Q: The target is an HPt domain-containing protein from Flavobacteriaceae: MEKPNLNYINNLSGNDDAFRGKIINTLKKELPKEVKEYYDQIEKGYFTEAAQIIHKIKHKIGIMGMEKSYYLTEEFERNLKNQSADSNAELKVEFNKILSTMQDFVDSL

The starting nanobody is: QLQLVESGGGLVQAGGSMRLSCAASRNIDNLYMGWHRQAPGKQRELVAKIVLGLVYYADSVKGRFTISRDNTKNTVYLQMNSLKVEDTAVYYCAALEPPRGRQYWGQGTQVTVSS

Co-folded model of the target and the binder:
Amino acid sequence: MEKPNLNYINNLSGNDDAFRGKIINTLKKELPKEVKEYYDQIEKGYFTEAAQIIHKIKHKIGIMGMEKSYYLTEEFERNLKNQSADSNAELKVEFNKILSTMQDFVDSL
Amino acid sequence: QLQLVESGGGLVQAGGSMRLSCAASRNIDNLYMGWHRQAPGKQRELVAKIVLGLVYYADSVKGRFTISRDNTKNTVYLQMNSLKVEDTAVYYCAALEPPRGRQYWGQGTQVTVSS
């Protein structure tokens, strides 16, 4: 299981603790809203809208150093843009696991 | 492959203003964009960057410089106001590409502030 970390955030913020804190606060504020919005859109079958939310979440996956999850998310985003969400049920299940892992990590910060 | 090309540099009097542009060869929506500078005899230093919509400025430029991006033009800007002689440097556009963190640099543009 791929685990999130702060290495990327630390690299981007350097020695600026205040800026690092702003990045972390952004994750704490935005991620729960984006996850809730994703589930709402996917439940309603709004695949294009869900893909737009996934795009935002993908950037947060990347900054938390989850390289494998980033590429999986990119594939899922692409599939939803092509209206193939049901043809990739495994990716949807894996994405749900990624979201749970991210929320747990961000909550612990 | 990503190419970054800076423009807008030149000679300006202290107290003046200048706007630098950085044109990217492809979409920058997914990139962390920034500006660095290197004065003669000094190490390259971060000037400004944008991360997840958050803007960072070095203390030496806060209140005087503004970084912005226009993703529709694949361009990043640095508006420099109230320029000081100490701002004289080669300014470099930088991009950091997730998830592996590949770093891209432009060739730089000279900014010279005369007293």
């Amino acid at each position: 299981m791929e685990k999130p970390n702060l290495n990327y955030i630390n690299n981007l913020s350097g020695n600026d603790d205040a800026f690092r804190g702003k990045i972390i606060n952004t994750l704490k504020k935005e991620l729960p809203k984006e996850v809730k919005e994703y589930y709402d859109q996917i439940e309603k079958g709004y695949f294009t809208e869900a893909a737009q939310i996934i795009h935002k979440i993908k950037h947060k996956i990347g900054i938390m150093g989850m390289e494998k999850s980033y590429y999986l998310t990119e594939e899922f985003e692409r599939n939803l843009k092509n209206q193939s969400a049901d043809s990739n049920a495994e990716l949807k299940v894996e994405f749900n696991k990624i979201l749970s892992t991210m929320q747990d990590f961000v909550d612990s910060l | 492959q990503l190419q970054l090309v800076e423009s807008g540099g030149g000679l300006v009097q202290a107290g003046g203003s200048m706007r630098l542009s950085c044109a990217a060869s492809r979409n920058i929506d997914n990139l962390y964009m920034g500006w660095h500078r290197q004065a003669p005899g000094k190490q390259r230093e971060l000037v400004a960057k944008i991360v997840l919509g958050l803007v960072y400025y070095a203390d030496s430029v806060k209140g005087r410089f503004t970084i912005s991006r226009d993703n529709t033009k694949n361009t990043v800007y640095l508006q420099m106001n109230s320029l000081k002689v100490e701002d004289t440097a080669v300014y470099y556009c930088a991009a950091l590409e997730p998830p592996r963190g590949r770093q891209y640099w432009g060739q730089g543009t000279q900014v010279t502030v005369s007293s």

A: All structures and effects of sequence changes described here come from computational prediction, not from measurement.

Q: Numbering each chain sequentially, what does E97W+P99Y in the binder's CDR3 do?

A: Predicted binding is reduced, so the start remains the parent sequence. Tryptophan, like the glutamate it replaces, only grazes target Y8. Tyrosine keeps the proline's contacts with target E67 and Y70 but loses Y71. Either change could be responsible.

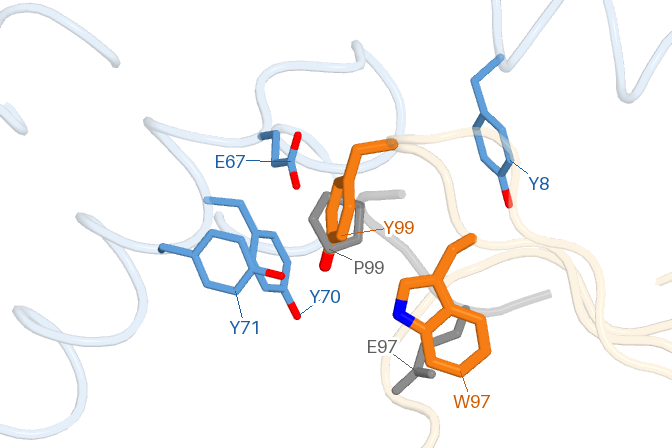
E97W+P99Y near target Y8, E67, Y70 and Y71, with old side chains gray, new ones orange and target residues blue. The close-ups each come from a single predicted structure, whose polar contacts are dashed; only those that persist from model to model count as bonds in the text.

Q: What about D29L+L52Y, in CDR1 and CDR2?

A: The pair greatly reduces predicted binding. In the parent sequence, D29 brushes target H55 and H59, while L52 rests against target H59 and I63. The variant cannot be placed reliably on the target, so there are no new contacts to interpret.

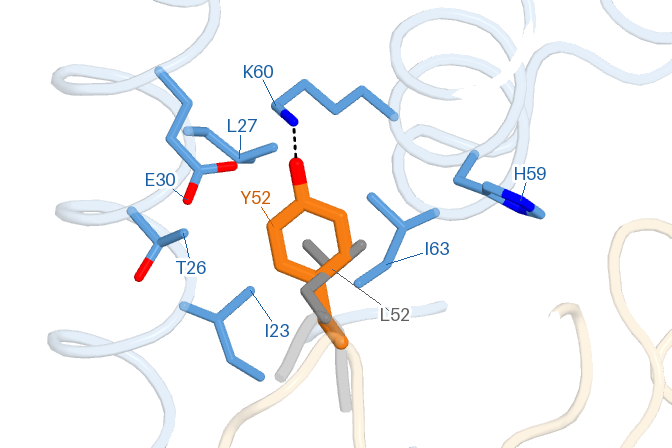
L52Y among target I23, T26, L27, H59 and I63.

Q: How does Y56N in CDR2 fare?

A: Predicted binding improves, and Y56N joins the parent sequence. The tyrosine lies against target D16 and F19; asparagine keeps the F19 contact and hydrogen-bonds to D16. A small amide probably suits this acidic loop residue better than a bulky ring does.

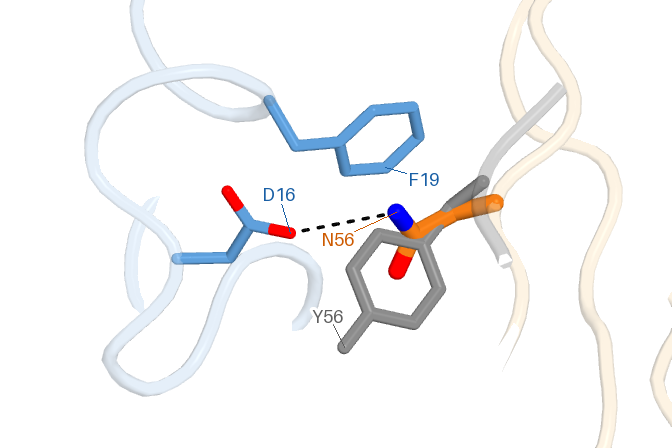
Y56N beside target D16 and F19.

Q: And N30H+P99I, in CDR1 and CDR3?

A: Predicted binding is reduced. Position 30 exchanges a hydrogen bond to target Y70 for contact with target H59, while isoleucine touches target E67, Y70 and Y71 as proline does. The lost bond may matter, but this trial cannot separate the changes.

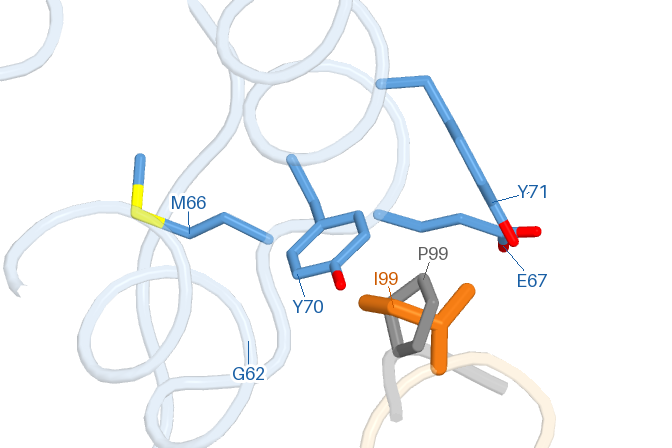
P99I with target E67, Y70 and Y71.

Q: What does P99H do alone?

A: It reduces predicted binding. Histidine reaches target G62 and hydrogen-bonds to Y71, but leaves E67. Binder R100 also loses its salt bridge to target E67, which may outweigh the gains.

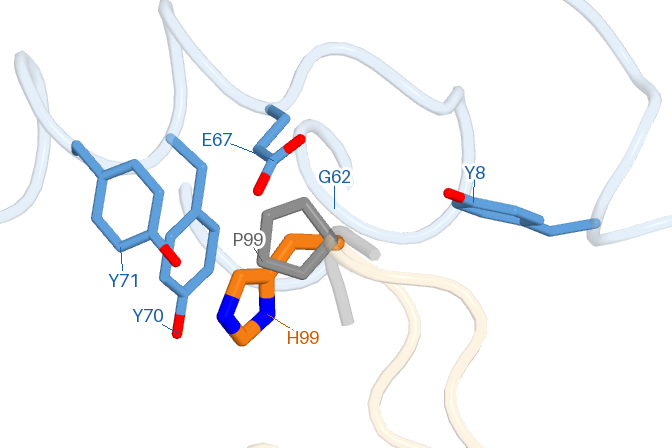
P99H near target G62, E67, Y70 and Y71.

Q: What if both CDR3 prolines change, as in P98V+P99M?

A: Predicted binding is about the same, and the parent sequence stays. Valine keeps target G62, loses Y70 and makes a backbone hydrogen bond to Y8. Flexible methionine retains target E67, Y70 and Y71 and adds G62 and G65, yet the pair brings no net benefit.

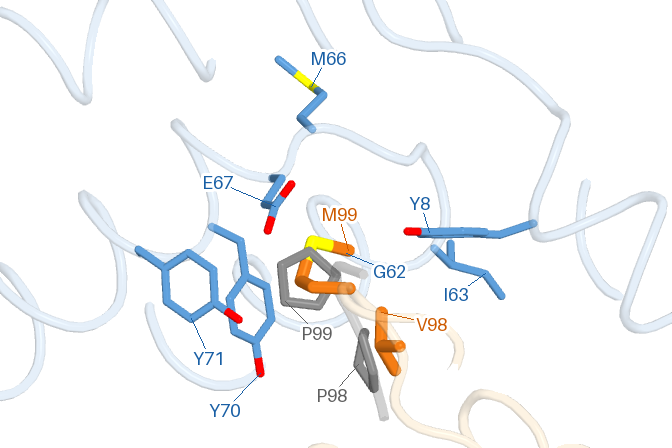
P98V+P99M with target Y8, G62, E67, Y70 and Y71.

Q: Further along CDR3, what comes of R100A+G101K?

A: Predicted binding is essentially unchanged, so neither is kept. Alanine gives up the salt bridge to target E67 and takes over the backbone hydrogen bond to target Y8 from position 101, where lysine finds no lasting partner. The salt bridge appears dispensable here.

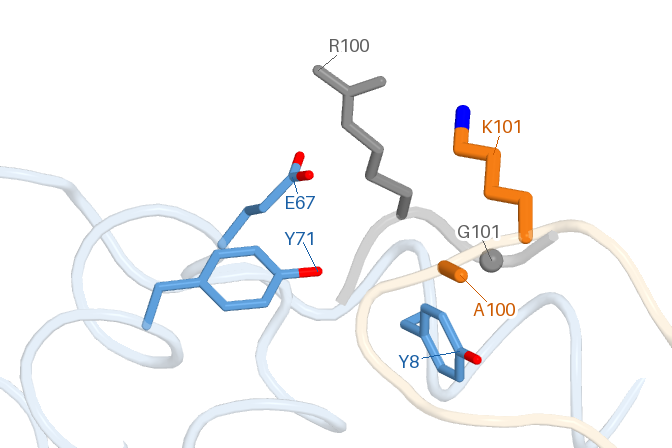
R100A+G101K near target Y8, E67 and Y71.

Q: How does P99Y behave by itself?

A: Predicted binding is sharply reduced. Tyrosine gains contact with target G65 and a backbone hydrogen bond to Y8, but again loses Y71. A large aromatic ring may fit poorly where compact proline sits, whatever bonds form around it.

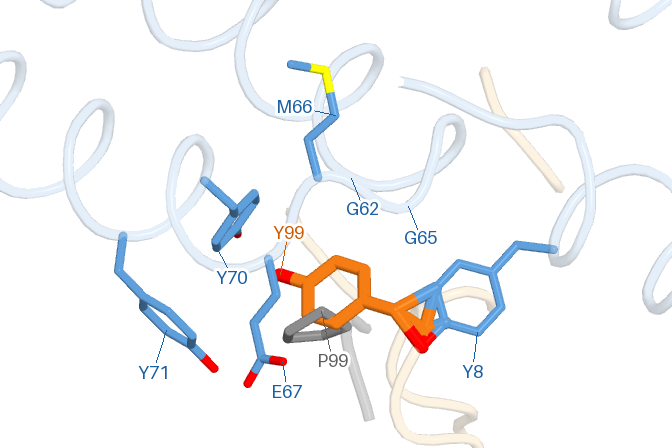
P99Y near target Y8, G65, E67, Y70 and Y71, with the old binder laid onto the new pose.

Q: What happens with Y32A in CDR1?

A: It improves predicted binding and is carried forward. The tyrosine touches target Y8, L12 and I63 and hydrogen-bonds to the H59 backbone; alanine keeps only L12. Meanwhile binder D29 bonds to target H55, binder N30 meets target H59, and binder L52 reaches target T26. Removing the ring may let these neighbours settle better, although binder P99 loses target Y70 and Y71.

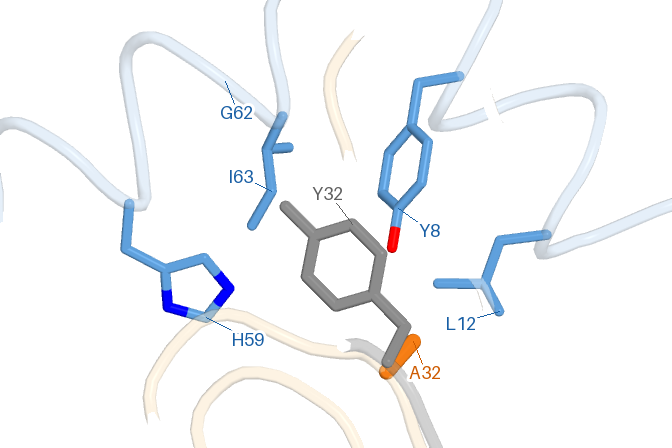
Y32A with target Y8, L12, H59 and I63.

Q: And a small polar residue in CDR3, with P99S?

A: Predicted binding is reduced. Serine hydrogen-bonds to target E67 but gives up proline's contacts with target G62 and G65. The bond probably cannot compensate for the ring's close fit and backbone rigidity.

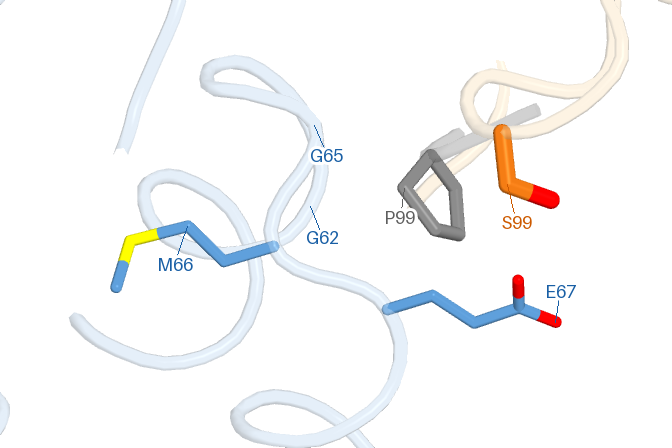
P99S beside target G62, G65 and E67.

Q: What is the effect of L52Q in CDR2?

A: This reduces predicted binding. Glutamine still meets target H59 and I63 but loses T26, and neighbouring binder V51 loses target I23. A polar amide seems less suited than leucine to this largely nonpolar patch.

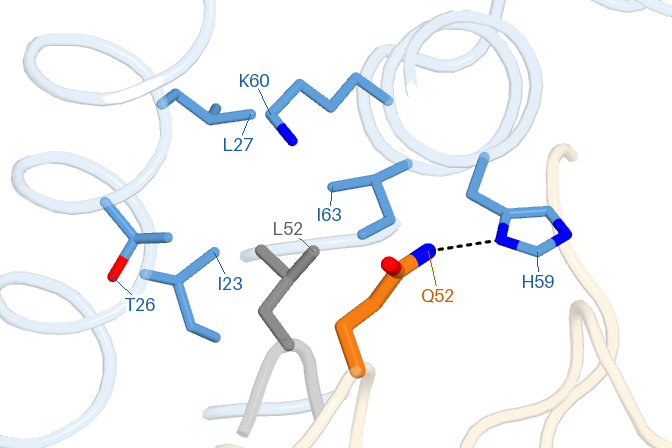
L52Q among target I23, T26, H59 and I63.

Q: How does P98V+R100K in CDR3 turn out?

A: Predicted binding is improved, and both enter the parent sequence. Valine keeps target Y8 and G62 and adds hydrophobic contact with I63. Lysine preserves the salt bridge to target E67, and the backbones of binder P99 and K100 now hydrogen-bond to target Y8, while that of binder L96 lets go. The loop may sit better, though neither change can be credited alone.

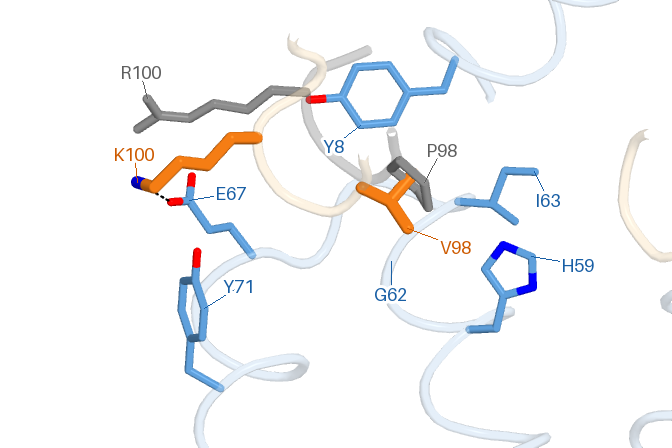
P98V+R100K with target Y8, G62, I63 and E67.

Q: What about K49Q+L96F, in CDR2 and CDR3?

A: Together they improve predicted binding and are kept. Like lysine, glutamine hydrogen-bonds to the target L12 backbone and touches F19. Like leucine, phenylalanine lies against target Y8 and L12. Shedding a charge or enlarging a nonpolar surface could help in this hydrophobic region, but the unchanged partners leave the cause open.

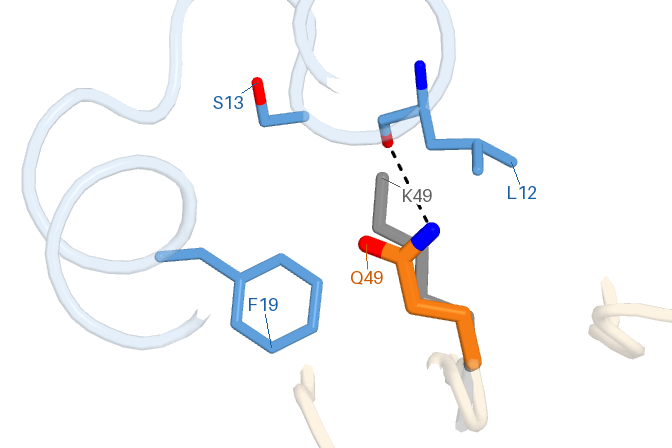
K49Q beside target L12, S13 and F19.

Q: On this parent sequence, what does P99F do?

A: Predicted binding is greatly reduced. Phenylalanine keeps target E67 and Y70 but trades Y71 for G62. Binder V98 also loses target I63, and binder K100 its backbone bond to target Y8, suggesting that the ring disturbs the surrounding loop.

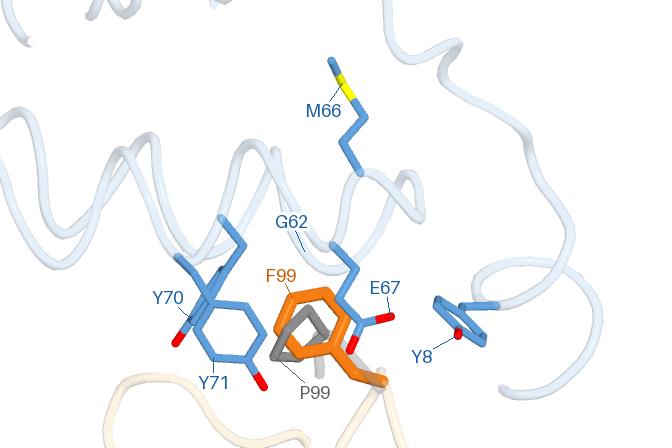
P99F near target Y8, G62, E67, Y70 and Y71.

Q: What if K100R restores the arginine?

A: Predicted binding hardly moves, and lysine stays. Arginine retains the backbone hydrogen bond to target Y8 without the salt bridge to E67, another sign that this charge pair contributes little.

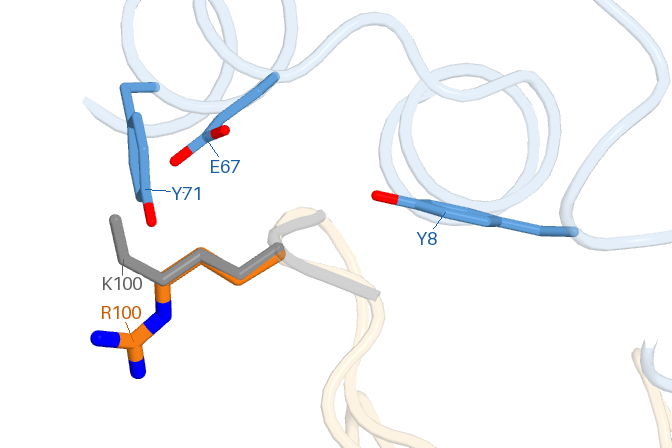
K100R with target Y8, E67 and Y71.

Q: How does F96I in CDR3 compare?

A: It reduces predicted binding. Isoleucine holds on to target L12 but no longer reaches Y8. Phenylalanine, like the earlier leucine, spans both, so shape and reach probably matter as well as hydrophobicity.

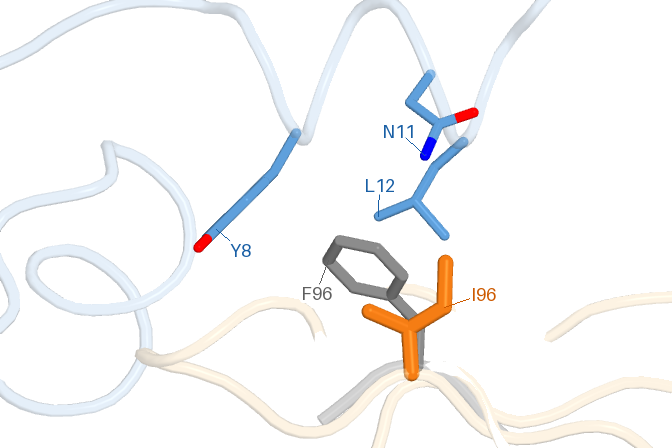
F96I beside target Y8, N11 and L12.

Q: And V98L, in the same loop?

A: Predicted binding is about unchanged, so valine remains. Leucine keeps target G62 and I63 and also touches Y8, with no evident gain. Either aliphatic side chain seems to fit.

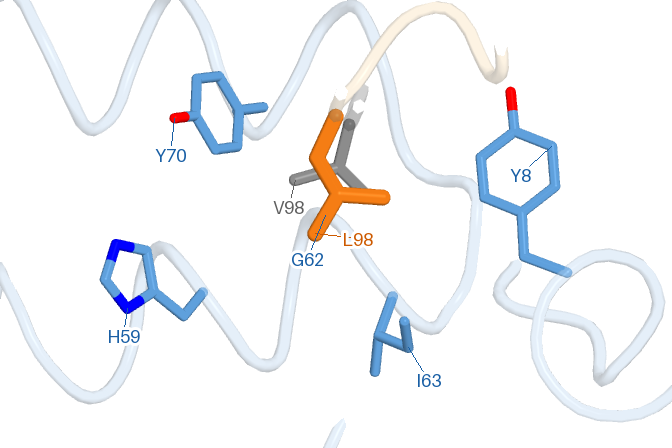
V98L with target Y8, G62 and I63.

Q: What does L54F+P99I do, in CDR2 and CDR3?

A: The result is a large reduction in predicted binding. L54 nestles against target F19, K22 and I23, whereas phenylalanine meets only target T26. Isoleucine keeps proline's side-chain partners, but binder positions 99 and 100 lose their backbone bonds to target Y8, and binder D29 its bonding to target H59. Both changes could contribute.

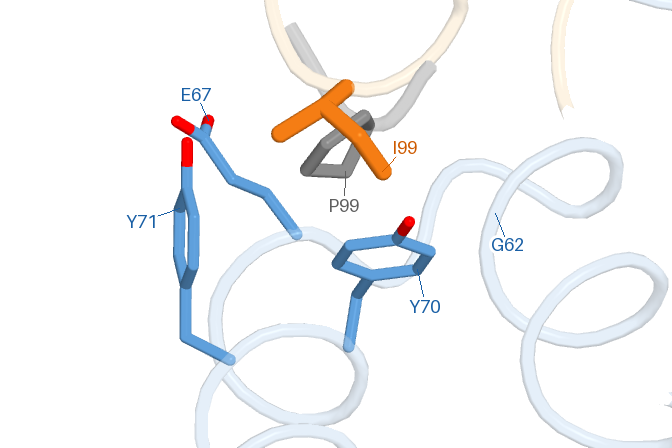
P99I near target G62, E67, Y70 and Y71.

Q: Which design ranks best overall?

A: The one carrying Y32A+K49Q+Y56N+L96F+P98V+R100K. Its predicted binding is greatly improved over the start, and its interface is modelled with confidence.

Its sequence is: QLQLVESGGGLVQAGGSMRLSCAASRNIDNLAMGWHRQAPGKQRELVAQIVLGLVNYADSVKGRFTISRDNTKNTVYLQMNSLKVEDTAVYYCAAFEVPKGRQYWGQGTQVTVSS

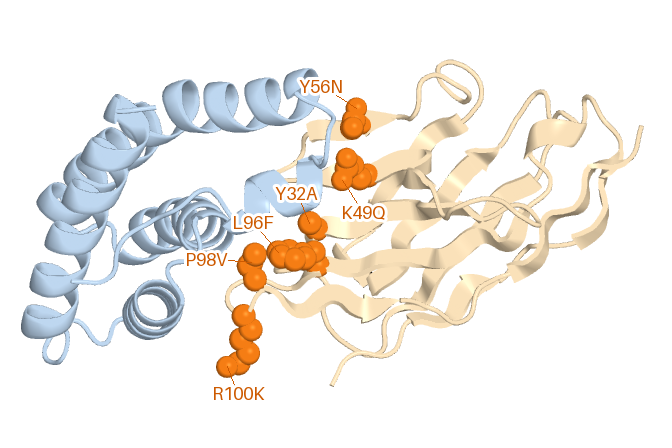
The whole final complex, with the target pale blue, the binder pale orange and side chains that differ from the start as orange spheres.

Q: What does this target want from a binder?

A: The predictions favor nonpolar side chains of the right size against the target's helices, supported by hydrogen bonds. In CDR2, V51 and L54 cover target F19 and I23, and leucine is preferred to glutamine at 52, by target H59. Amides fit at 49 and 56, bonding to the target's L12 backbone and D16 respectively. In CDR1, alanine is favored over tyrosine at 32, with D29 bonding to target H55 and H59.

In CDR3, the favored arrangement has phenylalanine at 96 spanning target Y8 and L12, valine or leucine at 98 against target G62 and I63, and proline at 99 against target E67, Y70 and Y71. The binder backbone from 99 to 101 hydrogen-bonds to target Y8, while a salt bridge from 100 appears optional.

The clearest thing to avoid is tyrosine or phenylalanine at binder position 99. Histidine or serine there, and isoleucine at 96, also reduce predicted binding. Aromatic residues at 52 and 54 are suspect, though each appears only alongside another change.